The target is the molybdopterin synthase catalytic subunit from Metazoa.

Target sequence: MFKTYLNEFMLTLTKEKLDVETALKFVVLPTTGGTSIFVGTTRNNFQNRNVVTLFYEAYEPMAKSEMLKISLEAQKKFNVARICIMHRLGEVPIAESSIIIACSSEHRSNAINAVEFLINELKSKVPIWKKEIYAEGDFTWKENPEVFWKC

Starting binder sequence: MKTKEEKKLEKIKQAIEDIIYFIKRAIRISKDFYDKMKKLLNRLKKAEEKGDEEEIEKVKEIAKDELEGFLANIAKIIKLAKKPIDKLKELLK

In silico complex, binder last:
């Protein structure tokens, strides 16, 4: 049943402000006892620099397919019931959310582990790019070096 | 109704489009890094002329962060581009 995958996942790339309540309402079912949610927000400082805003770009054709792929893998690996991944594109001001990942499961540990897995897989496999914009007006395309080239 | 050949051609087109995207991104990231390094070099030269050791250290830290970000972004581009490249190789056999 291919409709089952769509009904169990909410995968979104959007320029609109993210809403945690939407993710929560989607993933909670009568049969789920544990829900885990990660919210990534813009901080005003990072590694001794004053961040004013973040800016995100994505290669959407590949980003959508890879988000589905890692969601299917997480569902199988952790036996979670529903997965929500929302990533904001464009400018993300101070204290606003850039990413929300929510998972639900019968047992809390599966939901928690699935969220951790999805955070790592999204950063590793999904073509989403982060620009940090600083108070001085300059910017950096930021990426975690240990995920992509250390091994 | 799409034929087998038409479906294969669409996959080839998509793989090529994916590769083009990553090439364009590599060019953009490299240009941005080049511009930043030029600015940092000028800033370092000015700090050296003034004997401003605090500014010299600040430039060194920024350069370190910029280099790390550039290398990580290029590595990500290469890693992600491998998938459509491998797919295109398979489709062209």
């Amino acid at each position: 049943m291919f409709k089952t995958y769509l009904n169990e996942f909410m995968l979104t790339l959007t320029k609109e402000k993210l809403d945690v309540e939407t993710a929560l309402k989607f993933v909670v079912l009568p049969t789920t006892g544990g829900t885990s949610i990660f919210v990534g927000t813009t901080r005003n400082n990072f590694q001794n620099r004053n961040v004013v805003t973040l800016f995100y770009e994505a290669y959407e054709p590949m980003a959508k397919s890879e988000m589905l792929k890692i969601s299917l893998e997480a569902q199988k690996k952790f036996n979670v019931a529903r997965i929500c991944i929302m990533h904001r594109l464009g400018e993300v001001p101070i204290a606003e959310s850039s990413i929300i990942i929510a998972c639900s499961s019968e047992h809390r540990s599966n939901a928690i582990n699935a969220v951790e897995f999805l955070i790592n897989e999204l950063k590793s496999k999904v073509p989403i790019w982060k620009k940090e914009i600083y108070a001085e007006g300059d910017f950096t395309w930021k990426e975690n070096p240990e995920v992509f080239w250390k091994c | 109704m799409k034929t087998k050949e038409e479906k294969k051609l669409e996959k080839i087109k998509q793989a090529i489009e994916d590769i083009i995207y990553f090439i364009k991104r590599a060019i953009r990231i490299s240009k941005d890094f080049y511009d930043k390094m030029k600015k940092l070099l000028n800033r370092l030269k000015k700090a050296e002329e003034k004997g401003d050791e605090e500014e010299i250290e600040k430039v060194k830290e920024i350069a370190k962060d910029e280099l790390e970000g550039f290398l990580a972004n290029i590595a990500k581009i290469i890693k992600l581009a491998k998938k459509p490249i491998d797919k295109l190789k398979e489709l062209l056999k």

All structures and binding effects described here are computed, and none has been measured.

Round 1 tests p.Ala72Leu in the binder's second helix, where the alanine rests against the target's Glu143. Predicted binding is essentially unchanged, so the starting design remains the parent sequence. Leucine keeps that contact and also reaches target Pro145 and Phe148. There seems to be room for a larger side chain beside this loop, but filling it brings no clear benefit.

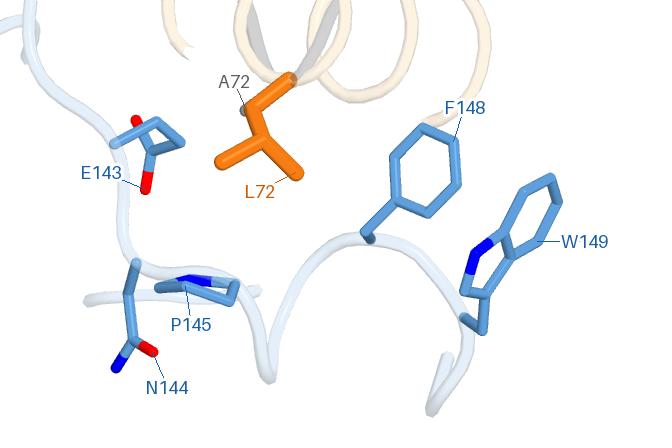
The p.Ala72Leu site with target Glu143, Pro145 and Phe148, showing the old side chain in gray, the new one in orange and target residues in blue. In every panel, a dashed line is a polar contact in that particular model; only those that persist from model to model count as bonds in the text.

Round 2 combines p.Arg25Met/p.Asp65His. Arg25, in the first helix, forms a salt bridge with target Glu57 and lies against Trp129, while Asp65, in the second, only grazes target Gln47, Arg49 and Lys142. The modelled interaction stays about level, and neither mutation is kept. Met25 gives up the salt bridge but touches both Trp129 and Trp141. His65 contacts Phe46, Gln47 and Lys142, with a hydrogen bond to Gln47, while binder Glu66 loses its salt bridge to Arg49. Gains and losses may be cancelling.

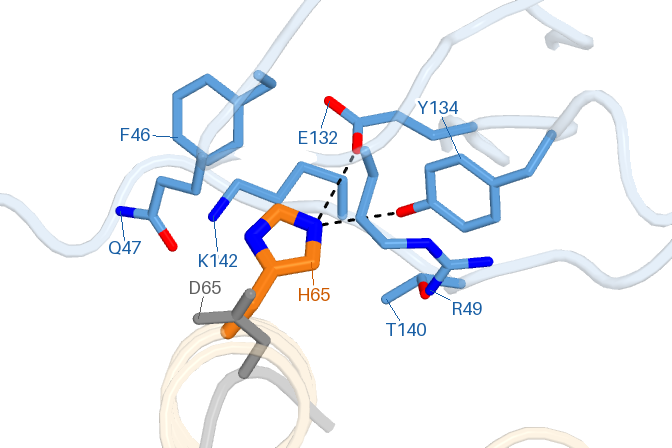
The p.Asp65His site with target Phe46, Gln47, Arg49 and Lys142.

In round 3 the mutations are p.Glu17Asp/p.Leu80Arg. Glu17, in the first helix, just brushes target Tyr59, and Leu80, in the second, sits against target Lys125, Pro127 and Trp129. Predicted binding is much weaker, and the pair is dropped. Asp17 remains peripheral. Arg80 still touches Pro127 and Trp129 and hydrogen bonds to the backbone of Lys123, Val126 and Ile128, while the Glu66 bridge to target Arg49 disappears. I suspect that those hydrogen bonds cannot repay the cost of putting a charge on a largely nonpolar patch, though the two mutations are not tested separately.

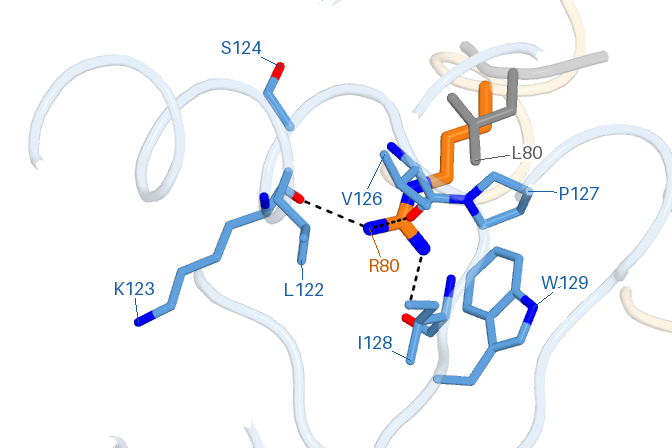
The p.Leu80Arg site with target Lys123, Val126, Pro127, Ile128 and Trp129.

Round 4 reverses a charge with p.Glu66Lys. This second-helix glutamate pairs with target Arg49 and both touches and hydrogen bonds to Thr140. The modelled interaction hardly moves, so glutamate stays. Lysine sits uncomfortably near Arg49, but it finds a salt bridge with Asp138 and hydrogen bonds to Thr140 and the Phe139 backbone. With both charges available on the target here, either sign can apparently find a partner.

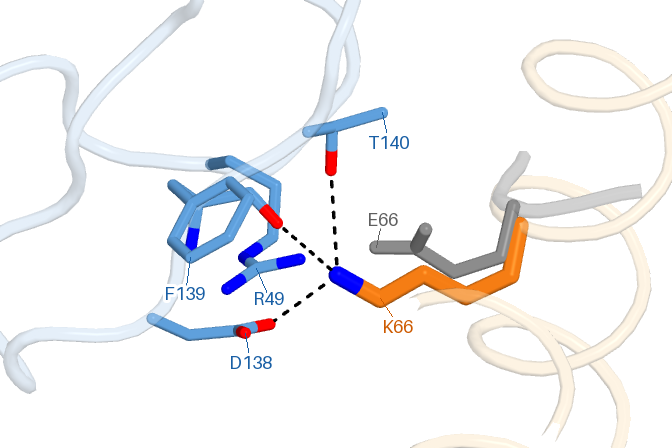
The p.Glu66Lys site with target Arg49, Asp138, Phe139 and Thr140.

Round 5 tries p.Glu17Arg, replacing the glutamate that skims target Tyr59. There is no real change in predicted binding, and the parent sequence stands. Arginine makes equally little contact with Tyr59, which suggests that this position is too marginal for its charge to matter.

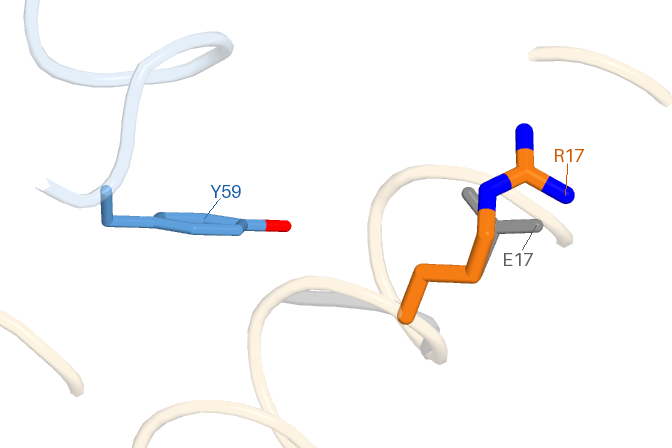
The p.Glu17Arg site with target Tyr59.

Round 6 is p.Arg25Glu, at the arginine that bridges to target Glu57 and leans on Trp129. The modelled interaction gets much weaker, and the mutation is discarded. The binder can no longer be placed reliably, so there are no new contacts to read. Losing the salt bridge is unlikely to be the whole explanation, since the methionine variant also lacks it. More probably, glutamate repels Glu57 and is a poor neighbour for the tryptophan ring.

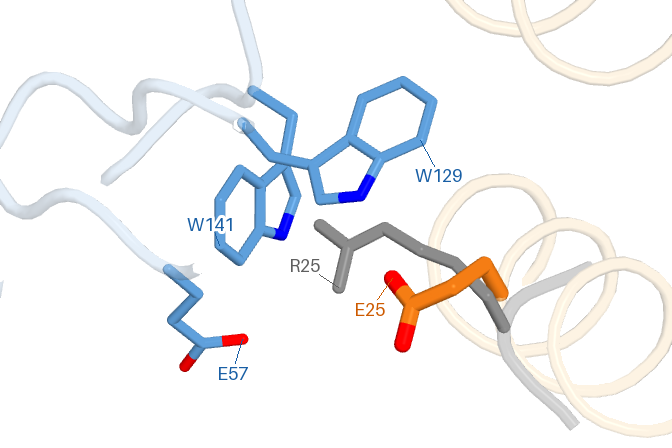
The p.Arg25Glu site with target Glu57, Trp129 and Trp141.

Round 7 pairs p.Glu17Tyr/p.Ile77Arg. Glu17 lies at the fringe of target Tyr59, while Ile77, in the second helix, presses against Trp129. Predicted binding comes out far weaker, and both mutations are left behind. The prediction settles on no trustworthy arrangement of the complex. Because position 17 tolerates arginine, a long, charged side chain at the nonpolar position 77 is the likelier problem, but a contribution from tyrosine cannot be excluded.

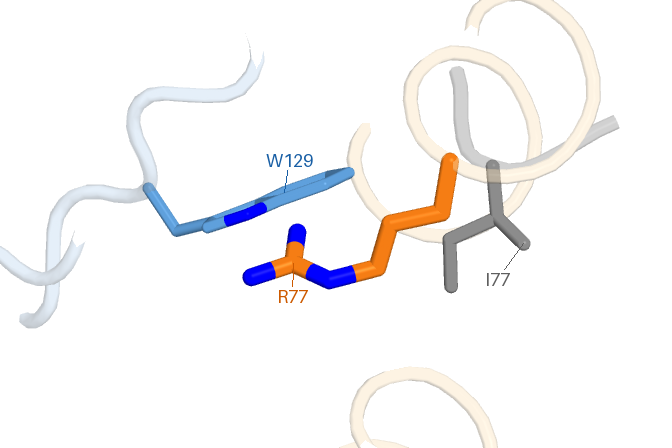
The p.Ile77Arg site with target Trp129, with the variant laid onto the earlier design's pose.

Round 8 makes p.Leu80Met, changing the leucine that contacts target Lys125, Pro127 and Trp129. The modelled interaction is about as strong as before, and leucine is retained. Methionine lies along Lys125, Val126 and Pro127 and lets go of Trp129. This patch appears to accept some variation in shape from an uncharged, greasy side chain.

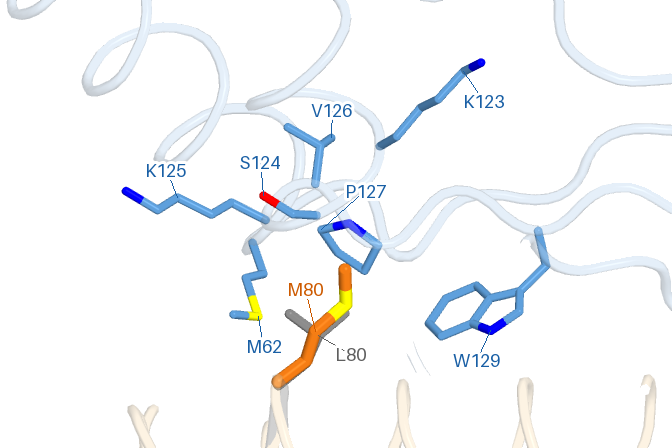
The p.Leu80Met site with target Lys125, Val126, Pro127 and Trp129.

For round 9 the mutation is p.Leu71Val, at a second-helix residue that has only a glancing contact with target Trp149. Predicted binding holds steady, so the parent sequence does too. Valine touches Phe148 instead, and this exchange between aromatic neighbours at the edge of the interface seems to count for little.

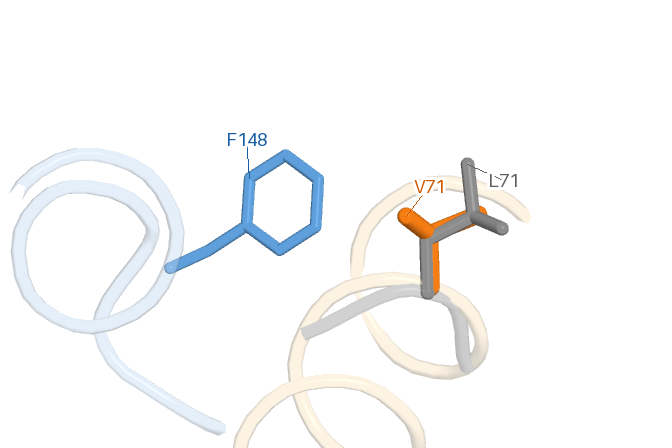
The p.Leu71Val site with target Phe148.

Round 10 introduces p.Arg28Lys in the first helix. The arginine forms a salt bridge with target Glu57, lies against Trp141 and sits near the similarly charged Lys131. The modelled interaction shows no clear shift, and arginine stays. Lysine keeps only the Trp141 contact. Losing an attraction and a repulsion together may leave the balance where it was.

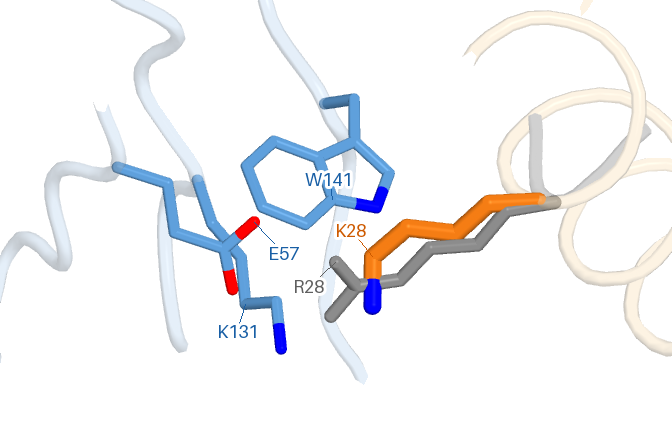
The p.Arg28Lys site with target Glu57, Lys131 and Trp141.

Round 11 changes two first-helix residues with p.Phe22Trp/p.Lys36Trp. Phe22 nestles against target Met62, Pro127 and Trp129, while Lys36 touches Phe139 and hydrogen bonds to its backbone. Predicted binding is far weaker, and the pair is not adopted. Trp22 keeps the same neighbours, Trp36 trades the Phe139 interactions for contact with Thr140, and binder Leu80 shifts from Trp129 toward Met62. Crowding by the larger ring at 22 and the lost hydrogen bond at 36 are both plausible causes, and this round cannot separate them.

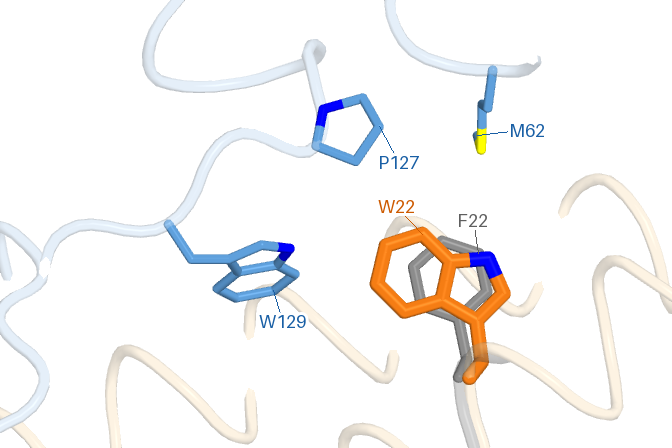
The p.Phe22Trp site with target Met62, Pro127 and Trp129.

Round 12 tests p.Gly69Ser in the second helix, where the glycine scarcely reaches target Trp141. The modelled interaction gets stronger, and this variant becomes the parent sequence. Serine makes only light contact with the target stretch from Thr140 to Glu143. Nearby, binder Asp32 gains packing against Trp141 while Asn73 loses it. These contacts do not clearly explain the gain. Serine may steady the helix, since glycine is unusually flexible, or it may fill a small gap.

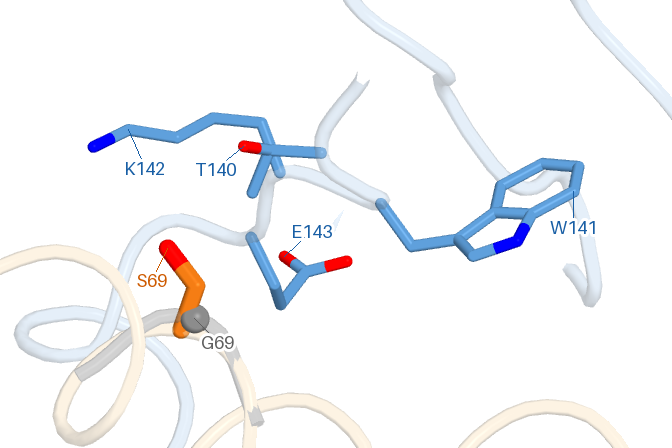
The p.Gly69Ser site with target Thr140, Trp141, Lys142 and Glu143.

Round 13 adds p.Arg25Phe/p.Lys79Arg to the Ser69 design. Here Arg25 bridges to target Glu57 and contacts Trp129 and Trp141, while Lys79, in the second helix, is only loosely near target Ser124, Phe148 and Cys151. Predicted binding is stronger, and both mutations join the parent sequence. Phe25 lies against both tryptophans without the salt bridge, and Arg79 hydrogen bonds to the Ser124 backbone. Binder Asp65 also gains salt bridges to Arg49 and Lys142. An aromatic ring may suit the tryptophan surface better than methionine or arginine, but the gain belongs to the pair and could come from either mutation.

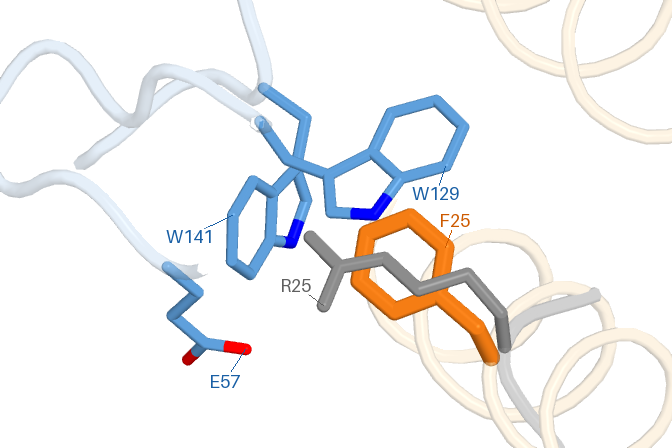
The p.Arg25Phe site with target Glu57, Trp129 and Trp141.

Round 14 makes p.Ile29Leu, at a first-helix residue resting on target Trp141. The modelled interaction is much the same, so isoleucine remains. Leucine preserves the contact, suggesting that either nonpolar shape will serve. The Asp65 salt bridges vanish without an evident penalty, which argues against their being essential.

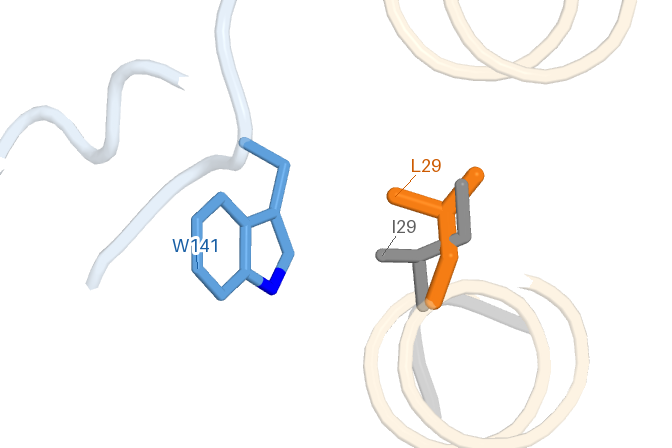
The p.Ile29Leu site with target Trp141.

Round 15 brings p.Ile19Leu/p.Leu71Ile, one in each helix, at residues with no consistent target contact in the current parent sequence. Predicted binding is neither stronger nor weaker to any clear degree, and neither mutation is carried forward. The replacements do not engage the target consistently either, so these conservative swaps probably leave the binding surface much as it was.

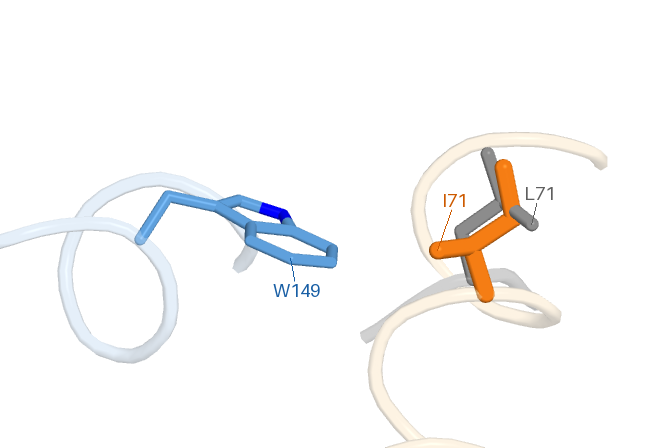
The p.Leu71Ile site with target Trp149.

Round 16 tests p.Ile77Glu, replacing the isoleucine that lies against target Trp129. The modelled interaction gets weaker, and the parent sequence is kept. Glutamate still touches Trp129, but neighbouring binder Lys76 loses its hydrogen bonds to the Lys123 and Val126 backbone, and Asp65 loses its bridge to Arg49. A charge beside the tryptophan probably costs hydration and unsettles nearby contacts. That would also fit the earlier variant with arginine here.

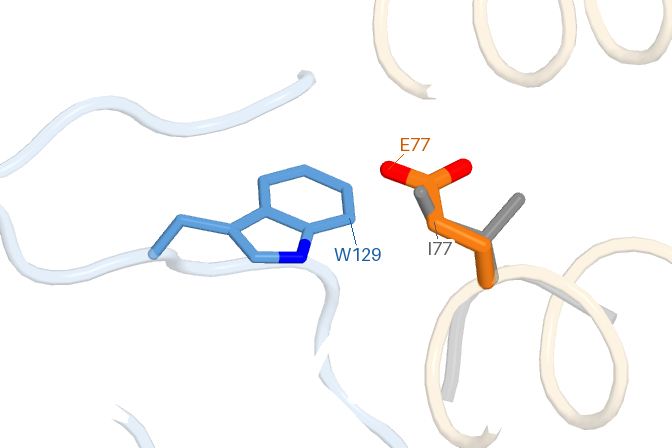
The p.Ile77Glu site with target Trp129.

The best design overall comes from round 13 and carries p.Arg25Phe/p.Gly69Ser/p.Lys79Arg. Its predicted binding is stronger than that of the starting design, and its interface is modelled with confidence.

Final binder sequence: MKTKEEKKLEKIKQAIEDIIYFIKFAIRISKDFYDKMKKLLNRLKKAEEKGDEEEIEKVKEIAKDELESFLANIAKIIRLAKKPIDKLKELLK

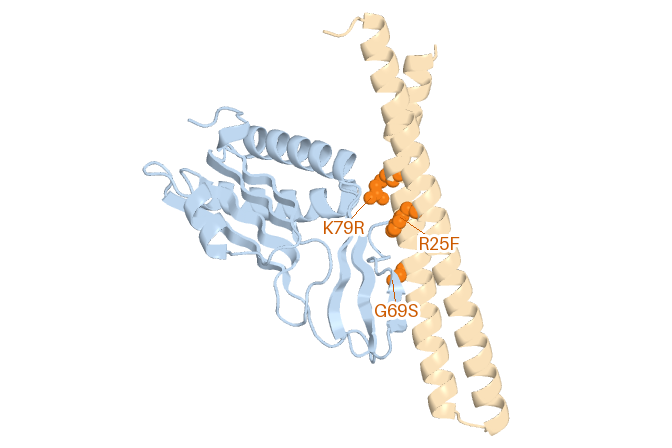
The whole final complex, with the target in pale blue, the binder in pale orange and the side chains that differ from the start as orange spheres.

For this target, the predictions favor a nonpolar centre covering its Trp129, Trp141, Pro127 and Met62. The binder supplies this with phenylalanines at 22 and 25, isoleucine or leucine at 29, isoleucine at 77, and leucine or methionine at 80. They also favor serine over glycine at 69, which in the final model touches target Lys142 and hydrogen bonds to the Glu143 backbone.

Around that centre, the favored design uses polar side chains to grip the target's backbone: Lys36 at Phe139, Asn73 at Trp141, Lys76 at Lys123, Val126 and Ile128, and Arg79 at Ser124. Binder Asp18 and Tyr21 engage target Tyr59, and Asp32 hydrogen bonds to Trp141, although these three are never varied. Positions 17, 28, 66, 71 and 72 look more forgiving, and individual salt bridges often prove dispensable.

The predictions most clearly disfavor glutamate at 25 or 77. Arginine at 77 or 80 and the tryptophan pair at 22 and 36 are also best avoided, with the caveat that this evidence comes only from double mutants.